Lecture notes: changing a nanobody loop against an NAD(P)H-binding protein

The target is an NAD(P)H-binding protein from Limosilactobacillus ingluviei, and the binder is a nanobody.

Target sequence: MSKKMVILGAAGQIARQLTVRLLAETDLNLVLYGRHVSQRLARWAANDRVTLVDGDFQDQARLQAALVGTDWSI

Starting nanobody, the first template: EVQLLESGGGLVQPGGSLRLSCAASGRGVRLLDAAWFRQAPGKERELVSEISEGGSTNYADSVKGRFTISRDNSKNTLYLQMNSLKPEDTAVYYCNAILRQEYVIKSYWGQGTLVTVSS

Predicted starting complex, target first:
């Protein structure tokens, strides 16, 4: 069963490496949340398992929307 | 709520033409990069043509010179003009597009539209 994970600060160096590994080794659907991720992570937008969400940690409504249906986040 | 809807498929004779449309729907949605794929019976889905948000295009060798991809951003609609159709073009055609709705960016697929090229 496919599960959803939200990655905060997703354009960071460690988060990018984690994203590659999670997509290769799991069936997770990923929400890549962070400032300007639509630009910085644009290469991932075509992947059916990836959703990009532009936002920061102060955008509470936006963060809540990204977390709907999430099994876990990091 | 957000979806892509293809139309324009049908039965056509070899040498004929068809124009496919793919409309993106949803409140405030904007069409970013987009593409047409096709899948013939018993074959894997293949890229036919793609168009970037900025208008740059690319075509599979098998359709160059016969097919033209275009977009109308005011209508959030993708088009494929298919000329000089051959029986080998028979397939279900799918649109695929990256859509932005507010701060969320995600790829979507349409349901497909059947194109049959036959006498």

Every structure and every binding effect described here is computed, not measured. Residues are numbered sequentially along each chain shown.

The first variant carries the mutation lysine 106 to arginine, in the long CDR3 loop of the nanobody. In the template, Lys106 makes only light contact with the target's Ala45, Asp48, Val50 and Thr51. The model suggests that the mutation leaves affinity for the target where it was, so the template stays unchanged. Arg106 now rests against the target's Thr51. Both side chains are long and positively charged, which probably explains why the swap matters so little.

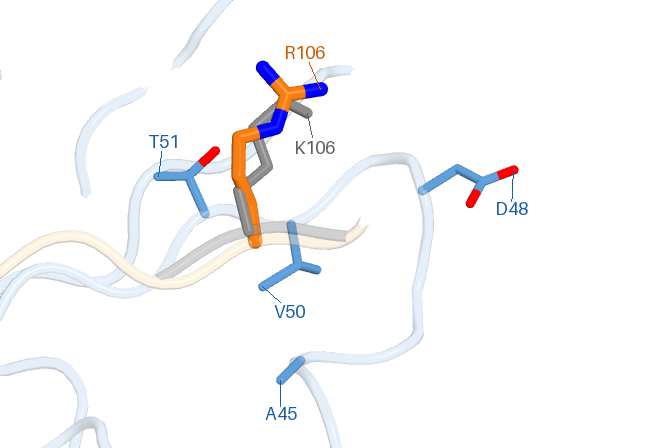
Lysine 106 to arginine, with the old side chain in gray, the new one in orange, and the target's Ala45, Asp48, Val50 and Thr51 in blue. These views use one predicted model apiece and draw its polar contacts as dashes; the discussion ignores those that don't recur across predictions.

The next variant has tyrosine 103 to phenylalanine, also in CDR3. Tyr103 lies against the target's Val53, Asp54 and Arg62, and its backbone hydrogen-bonds to the backbone of Asp54. Binding after this mutation is predicted to be on par with that of the template, which is kept. Phe103 repeats all of these contacts. The ring seems to matter more here than the hydroxyl, which has no hydrogen bond to lose in the modelled interface.

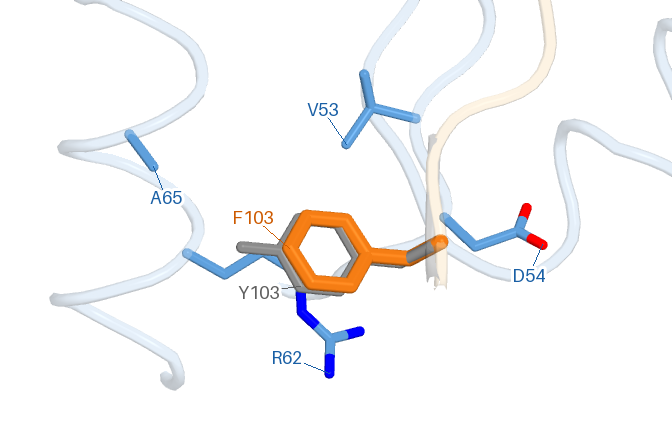
Tyrosine 103 to phenylalanine, beside the target's Val53, Asp54, Arg62 and Ala65.

Now consider arginine 100 to proline. Arg100 hydrogen-bonds to the target's Ser38 and forms a salt bridge with its Asp54. The proline mutant is predicted to bind the target far less avidly than the template, so it is dropped. Its modelled pose is too uncertain for contacts to be read from it. Proline has no charge to offer Asp54, and that is the likely cost.

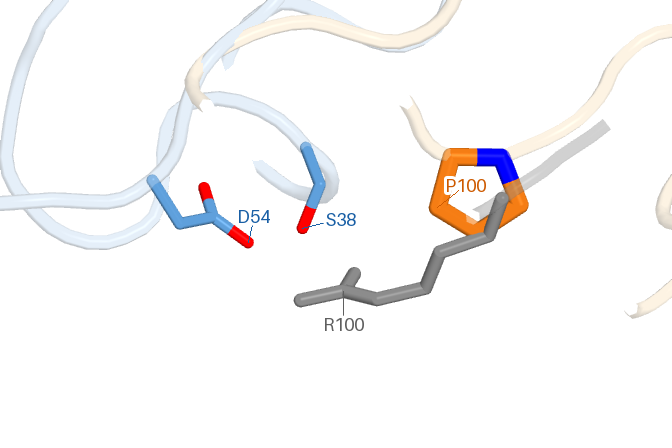
Arginine 100 to proline, laid onto the earlier design's pose, with the target's Ser38 and Asp54.

Two mutations come together in the next variant: tyrosine 103 to valine and isoleucine 105 to lysine. Tyr103 has the contacts given above. Ile105 sits against the target's Ser38 and Leu52, and its backbone hydrogen-bonds to that of Leu52. The pair likely disfavors complex formation, by a plain margin in the prediction, and the template stands. No reliable contacts emerge for either new residue. Valine gives up the aromatic ring and lysine brings a charge towards Leu52; either could hurt, and this variant cannot separate them.

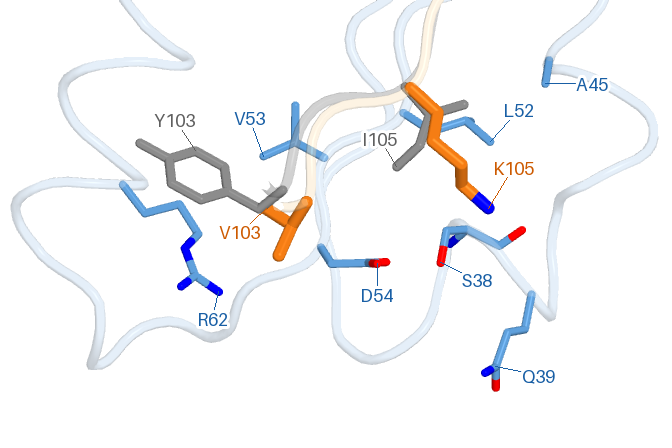
Tyrosine 103 to valine and isoleucine 105 to lysine, laid onto the earlier design's pose, near the target's Ser38, Gln39, Ala45, Leu52, Val53, Asp54 and Arg62.

Position 103 changes again in the next variant, which pairs tyrosine 103 to tryptophan with serine 107 to threonine. Ser107, near the end of CDR3, touches the target's Ala46 and hydrogen-bonds to its Asp48. The predicted effect of the pair on binding is positive, a plain gain, and both mutations enter the template. Trp103 keeps the backbone bond to Asp54 and the contacts with Asp54 and Arg62, but not the one with Val53. Thr107 stays against Ala46, while its side chain now hydrogen-bonds to the backbone of Ala45 instead of to Asp48. Tryptophan's larger aromatic surface may help, but the gain belongs to the pair.

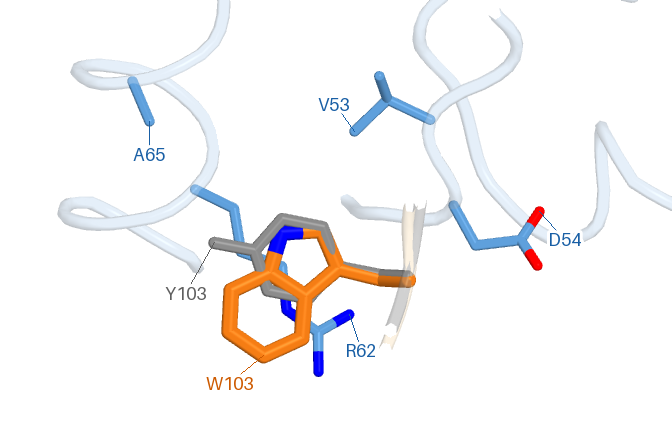
Tyrosine 103 to tryptophan, beside the target's Val53, Asp54, Arg62 and Ala65.

From this new template, one variant combines arginine 100 to asparagine with isoleucine 105 to serine. The template's Arg100 still holds Ser38 and Asp54 of the target, and Ile105 still covers Ser38 and Leu52. Grafting both mutations onto the template is predicted to loosen its grip on the target severely, so neither is kept. The new contacts cannot be read with confidence. Asparagine is neutral and cannot replace the salt bridge, though the serine may share the blame.

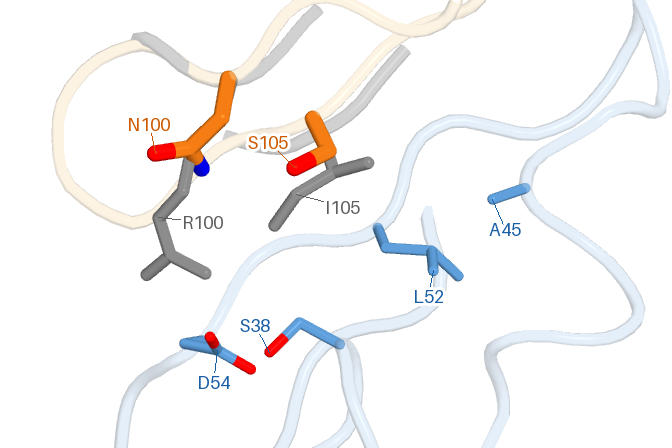
Arginine 100 to asparagine and isoleucine 105 to serine, laid onto the earlier design's pose, with the target's Ser38, Ala45, Leu52 and Asp54.

Valine 104 to asparagine is tested alone. Val104 lies between two contact residues of the loop, yet it only grazes the target's Thr51, Leu52 and Val53. The model suggests that the mutation leaves affinity for the target far lower than before, and the template is retained. No trustworthy pose is available for Asn104. Such light contacts do not explain so large a loss; the swap from a nonpolar to a polar side chain is the only obvious clue.

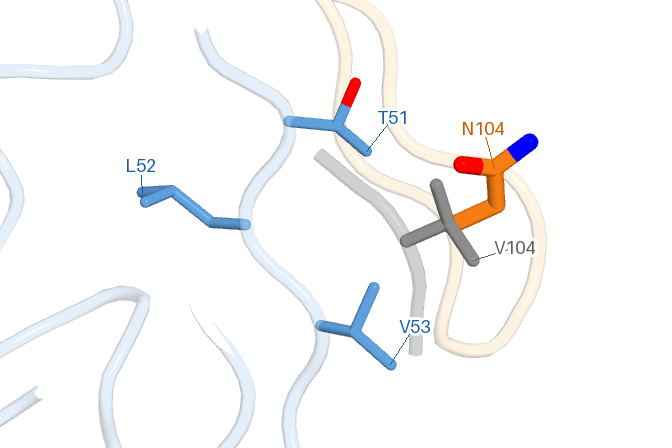
Valine 104 to asparagine, laid onto the earlier design's pose, near the target's Thr51, Leu52 and Val53.

The following variant joins isoleucine 98 to alanine with isoleucine 105 to histidine. Ile98, at the start of the contact loop, rests on the target's Ala45 and Ala46; Ile105 has the Ser38 and Leu52 contacts already described. Binding after the double change is predicted to be far worse than that of the template, which stays. The new contacts remain unclear. Both mutations remove a sizeable nonpolar side chain, which may be the common fault, but their shares are unknown.

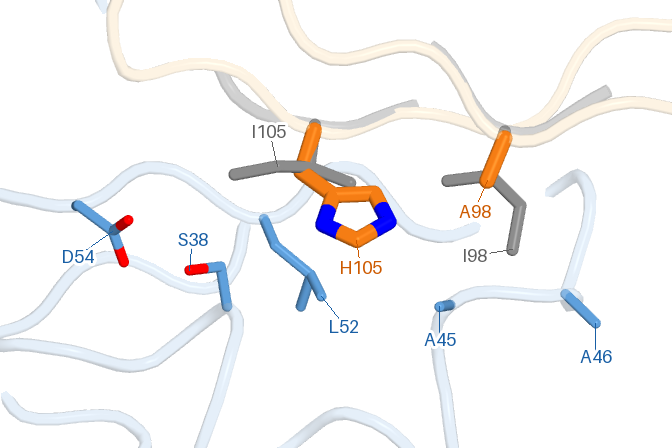
Isoleucine 98 to alanine and isoleucine 105 to histidine, near the target's Ser38, Ala45, Ala46, Leu52 and Asp54.

Arginine 100 to phenylalanine and isoleucine 105 to leucine make up the next variant. They replace, respectively, the partner of Ser38 and Asp54 and the residue lying over Ser38 and Leu52. This mutant should, by the model's estimate, bind the target far less avidly than the template, and it is not adopted. Neither new side chain can be placed reliably. Phenylalanine has bulk but no charge for Asp54, a probable weakness, although the leucine has yet to be judged by itself.

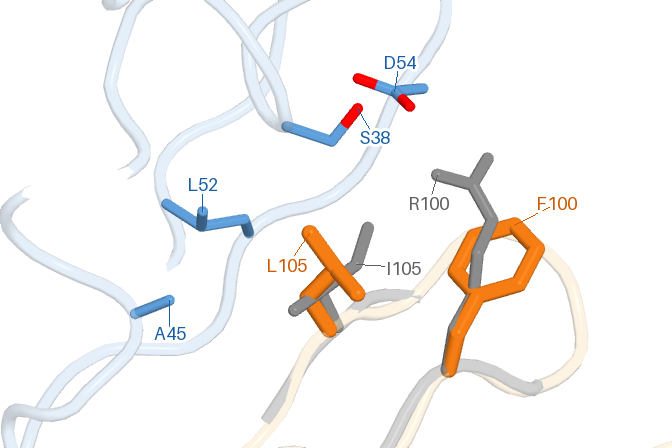
Arginine 100 to phenylalanine and isoleucine 105 to leucine, laid onto the earlier design's pose, with the target's Ser38, Ala45, Leu52 and Asp54.

That test comes now: isoleucine 105 to leucine alone, against the same Ile105 contacts with Ser38 and Leu52. The mutation is expected to disfavor complex formation strongly, and Ile105 stays in the template. Again, no dependable contacts can be listed. Leucine matches isoleucine in size and is also nonpolar, so those properties cannot account for the loss; the difference in shape is what remains.

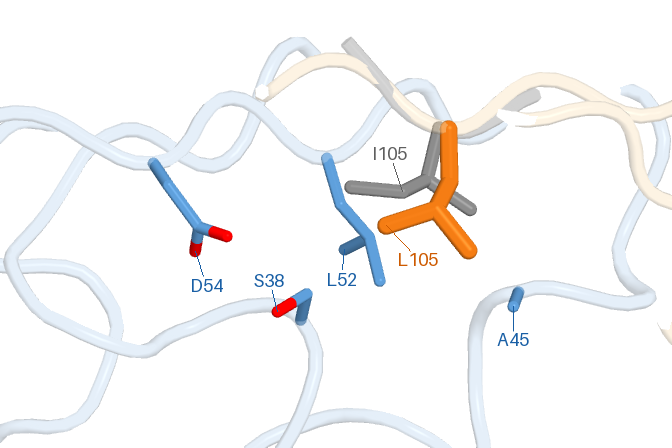
Isoleucine 105 to leucine, laid onto the earlier design's pose, with the target's Ser38, Ala45, Leu52 and Asp54.

Next is tryptophan 103 to asparagine. Trp103 lies against the target's Asp54 and Arg62 and bonds to Asp54 through its backbone. The predicted effect on binding is strongly negative, so tryptophan is kept. Oddly, Asn103 retains those contacts and adds a hydrogen bond from its side chain to the backbone of Asp54. The contact list therefore does not explain the drop; the loss of a large aromatic surface probably does.

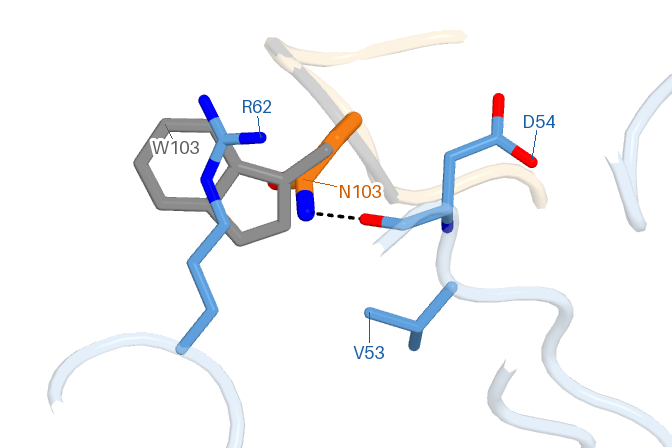
Tryptophan 103 to asparagine, beside the target's Val53, Asp54 and Arg62.

Position 105 returns with isoleucine 105 to threonine, tried alone. Ile105 has its usual place against Ser38 and Leu52, with the backbone bond to Leu52. Grafting this mutation onto the template is predicted to improve its grip on the target, a plain gain, and Thr105 is carried forward. The backbone bond to Leu52 survives, the side-chain contacts disappear, and the neighboring Lys106 now settles against the target's Thr51. These contacts do not clearly explain the improvement.

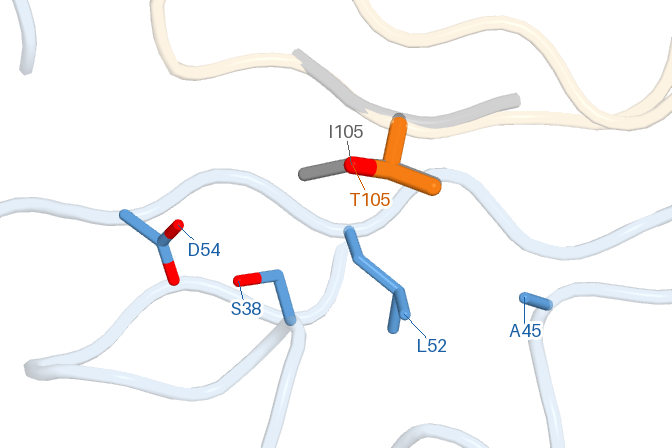
Isoleucine 105 to threonine, with the target's Ser38, Ala45, Leu52 and Asp54.

The template now holds Trp103, Thr105 and Thr107. The next variant adds isoleucine 98 to glutamine and arginine 100 to histidine, at the residues that meet Ala45 and Ala46, and Ser38 and Asp54. The model suggests that the pair leaves affinity for the target far lower than before, and it is rejected. Gln98 reaches only Ala45, and His100 makes just slight contact with Ser38 and Asp54. Thr105 gains a contact with Leu52, while Thr107 loses Ala46. The missing salt bridge is a likely factor, though the glutamine may add to the damage.

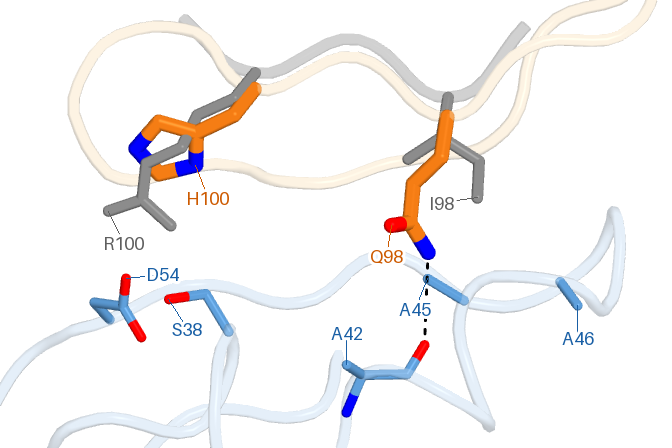
Isoleucine 98 to glutamine and arginine 100 to histidine, near the target's Ser38, Ala42, Ala45, Ala46 and Asp54.

Valine 104 to methionine is then joined with lysine 106 to tyrosine. Val104 still only skims Thr51, Leu52 and Val53, while Lys106 lies against Thr51. Binding of this double mutant is predicted to be far worse than that of the template, which remains. The model gives no clear new contacts. Methionine is longer than valine and tyrosine lacks lysine's charge; either change could be responsible.

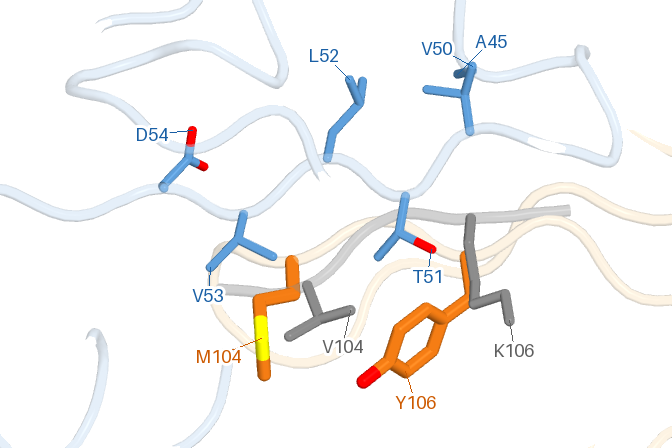
Valine 104 to methionine and lysine 106 to tyrosine, laid onto the earlier design's pose, near the target's Ala45, Val50, Thr51, Leu52, Val53 and Asp54.

Lysine 106 to tyrosine appears again, this time with isoleucine 98 to methionine. The residues replaced are those touching Thr51 and the Ala45 and Ala46 pair. The mutant should, according to the prediction, bind the target far less avidly than the template, so both mutations are discarded. Its contacts cannot be resolved. Methionine is nonpolar like isoleucine, so polarity at 98 is not the problem; the cause stays open.

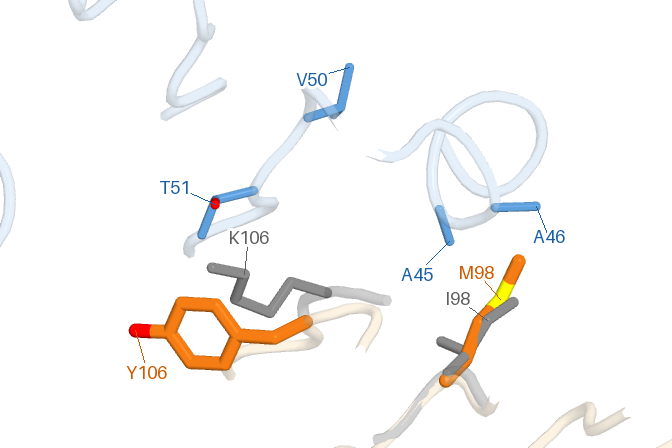
Isoleucine 98 to methionine and lysine 106 to tyrosine, laid onto the earlier design's pose, near the target's Ala45, Ala46, Val50 and Thr51.

Isoleucine 98 to arginine tests that position alone, where Ile98 touches Ala45 and Ala46. The mutation is expected to disfavor complex formation strongly, and Ile98 stays. Arg98 keeps Ala45 but loses Ala46, and Lys106 loses its contact with Thr51. A charged side chain is probably a poor match for two small, nonpolar alanines.

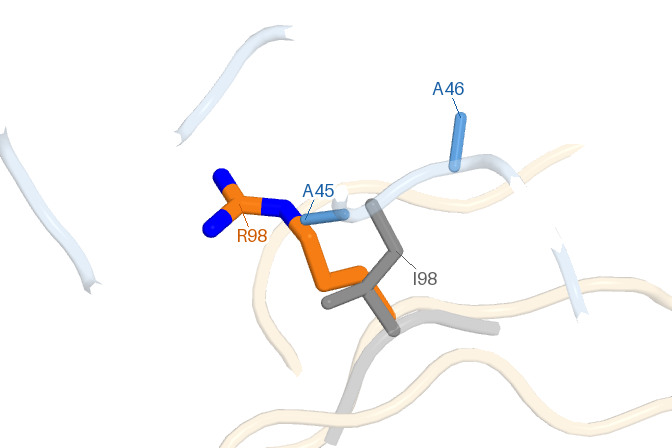
Isoleucine 98 to arginine, with the target's Ala45 and Ala46.

The next variant pairs threonine 105 to serine with lysine 106 to arginine. Thr105 bonds to Leu52 through its backbone, and Lys106 rests on Thr51. The predicted effect is strongly negative, and the template is unchanged. Yet Ser105 keeps its backbone bond and Arg106 keeps Thr51; Val104 gains Val53, while Thr107 loses Ala46. Arginine 106 was neutral alone in the first template, so serine is the likelier culprit, but the pair does not prove it.

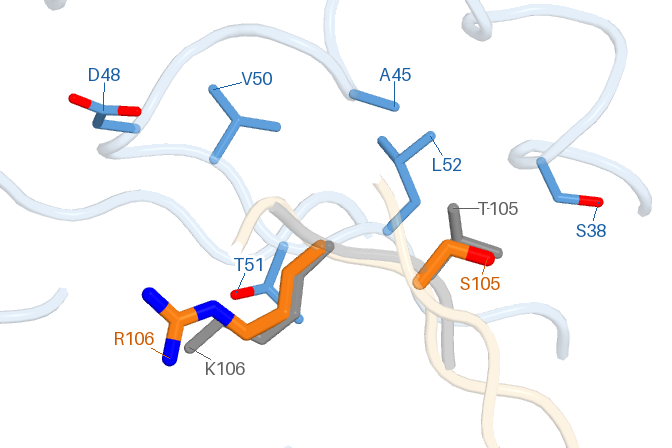
Threonine 105 to serine and lysine 106 to arginine, near the target's Ser38, Ala45, Asp48, Val50, Thr51 and Leu52.

Last comes tryptophan 103 to arginine, at the residue facing Asp54 and Arg62. Grafting it onto the template is predicted to loosen its grip on the target, plainly though not drastically, and Trp103 is retained. Arg103 keeps the listed contacts, including the backbone bond to Asp54, but Thr107 loses Ala46. The new positive charge sits close to the target's Arg62, and repulsion between them is a likely reason.

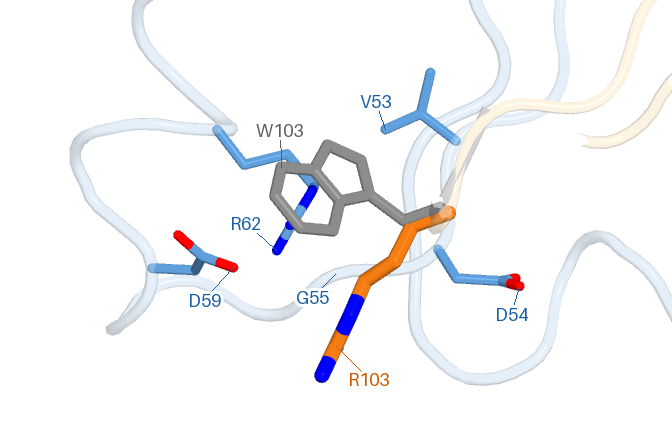
Tryptophan 103 to arginine, near the target's Val53, Asp54, Gly55, Asp59 and Arg62.

The overall best is thus the template with Trp103, Thr105 and Thr107. It is predicted to bind far better than the starting nanobody, with moderate confidence in its modelled interface.

Best design: EVQLLESGGGLVQPGGSLRLSCAASGRGVRLLDAAWFRQAPGKERELVSEISEGGSTNYADSVKGRFTISRDNSKNTLYLQMNSLKPEDTAVYYCNAILRQEWVTKTYWGQGTLVTVSS

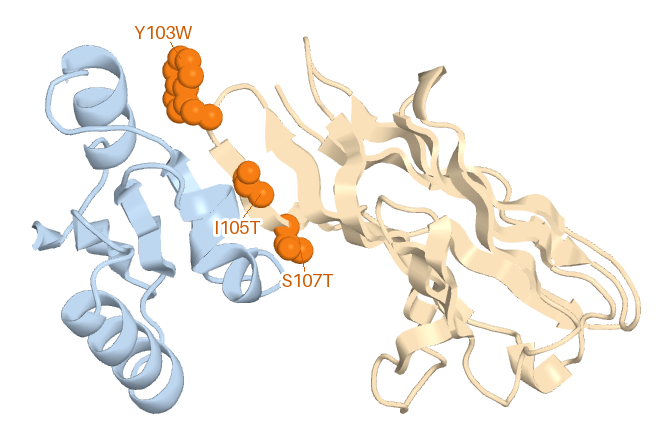
The whole modelled complex, with the target in pale blue, the nanobody in pale orange, and the side chains that differ from the start as orange spheres.

What does this target want from a binder? The predictions favor a CDR3 loop that runs along the target's Ser38, Ala45 to Asp48 and Thr51 to Asp54, and reaches Arg62. At 100, keep arginine for Ser38 and Asp54: every replacement fares far worse, though only proline was tried alone. At 103, choose an aromatic side chain. Tyrosine and phenylalanine are predicted to be equal, and tryptophan belongs to a better pair; asparagine and arginine each lose when tested alone.

At 98, isoleucine suits the two alanines. Arginine fails alone, while alanine, glutamine and methionine fail only in company. At 105, threonine is favored over isoleucine, and leucine is clearly disfavored. Both of the successful residues branch right beside the backbone, unlike leucine, serine, lysine or histidine, so shape may count there. At 104, keep valine and avoid asparagine; methionine is doubtful, having been tried only in a pair. At 106, a long positive side chain serves, while tyrosine appears only in failing pairs. At 107, threonine is promising but was never separated from tryptophan 103. The framework Trp109, which hydrogen-bonds to Asp48, was never varied, so its importance remains untested.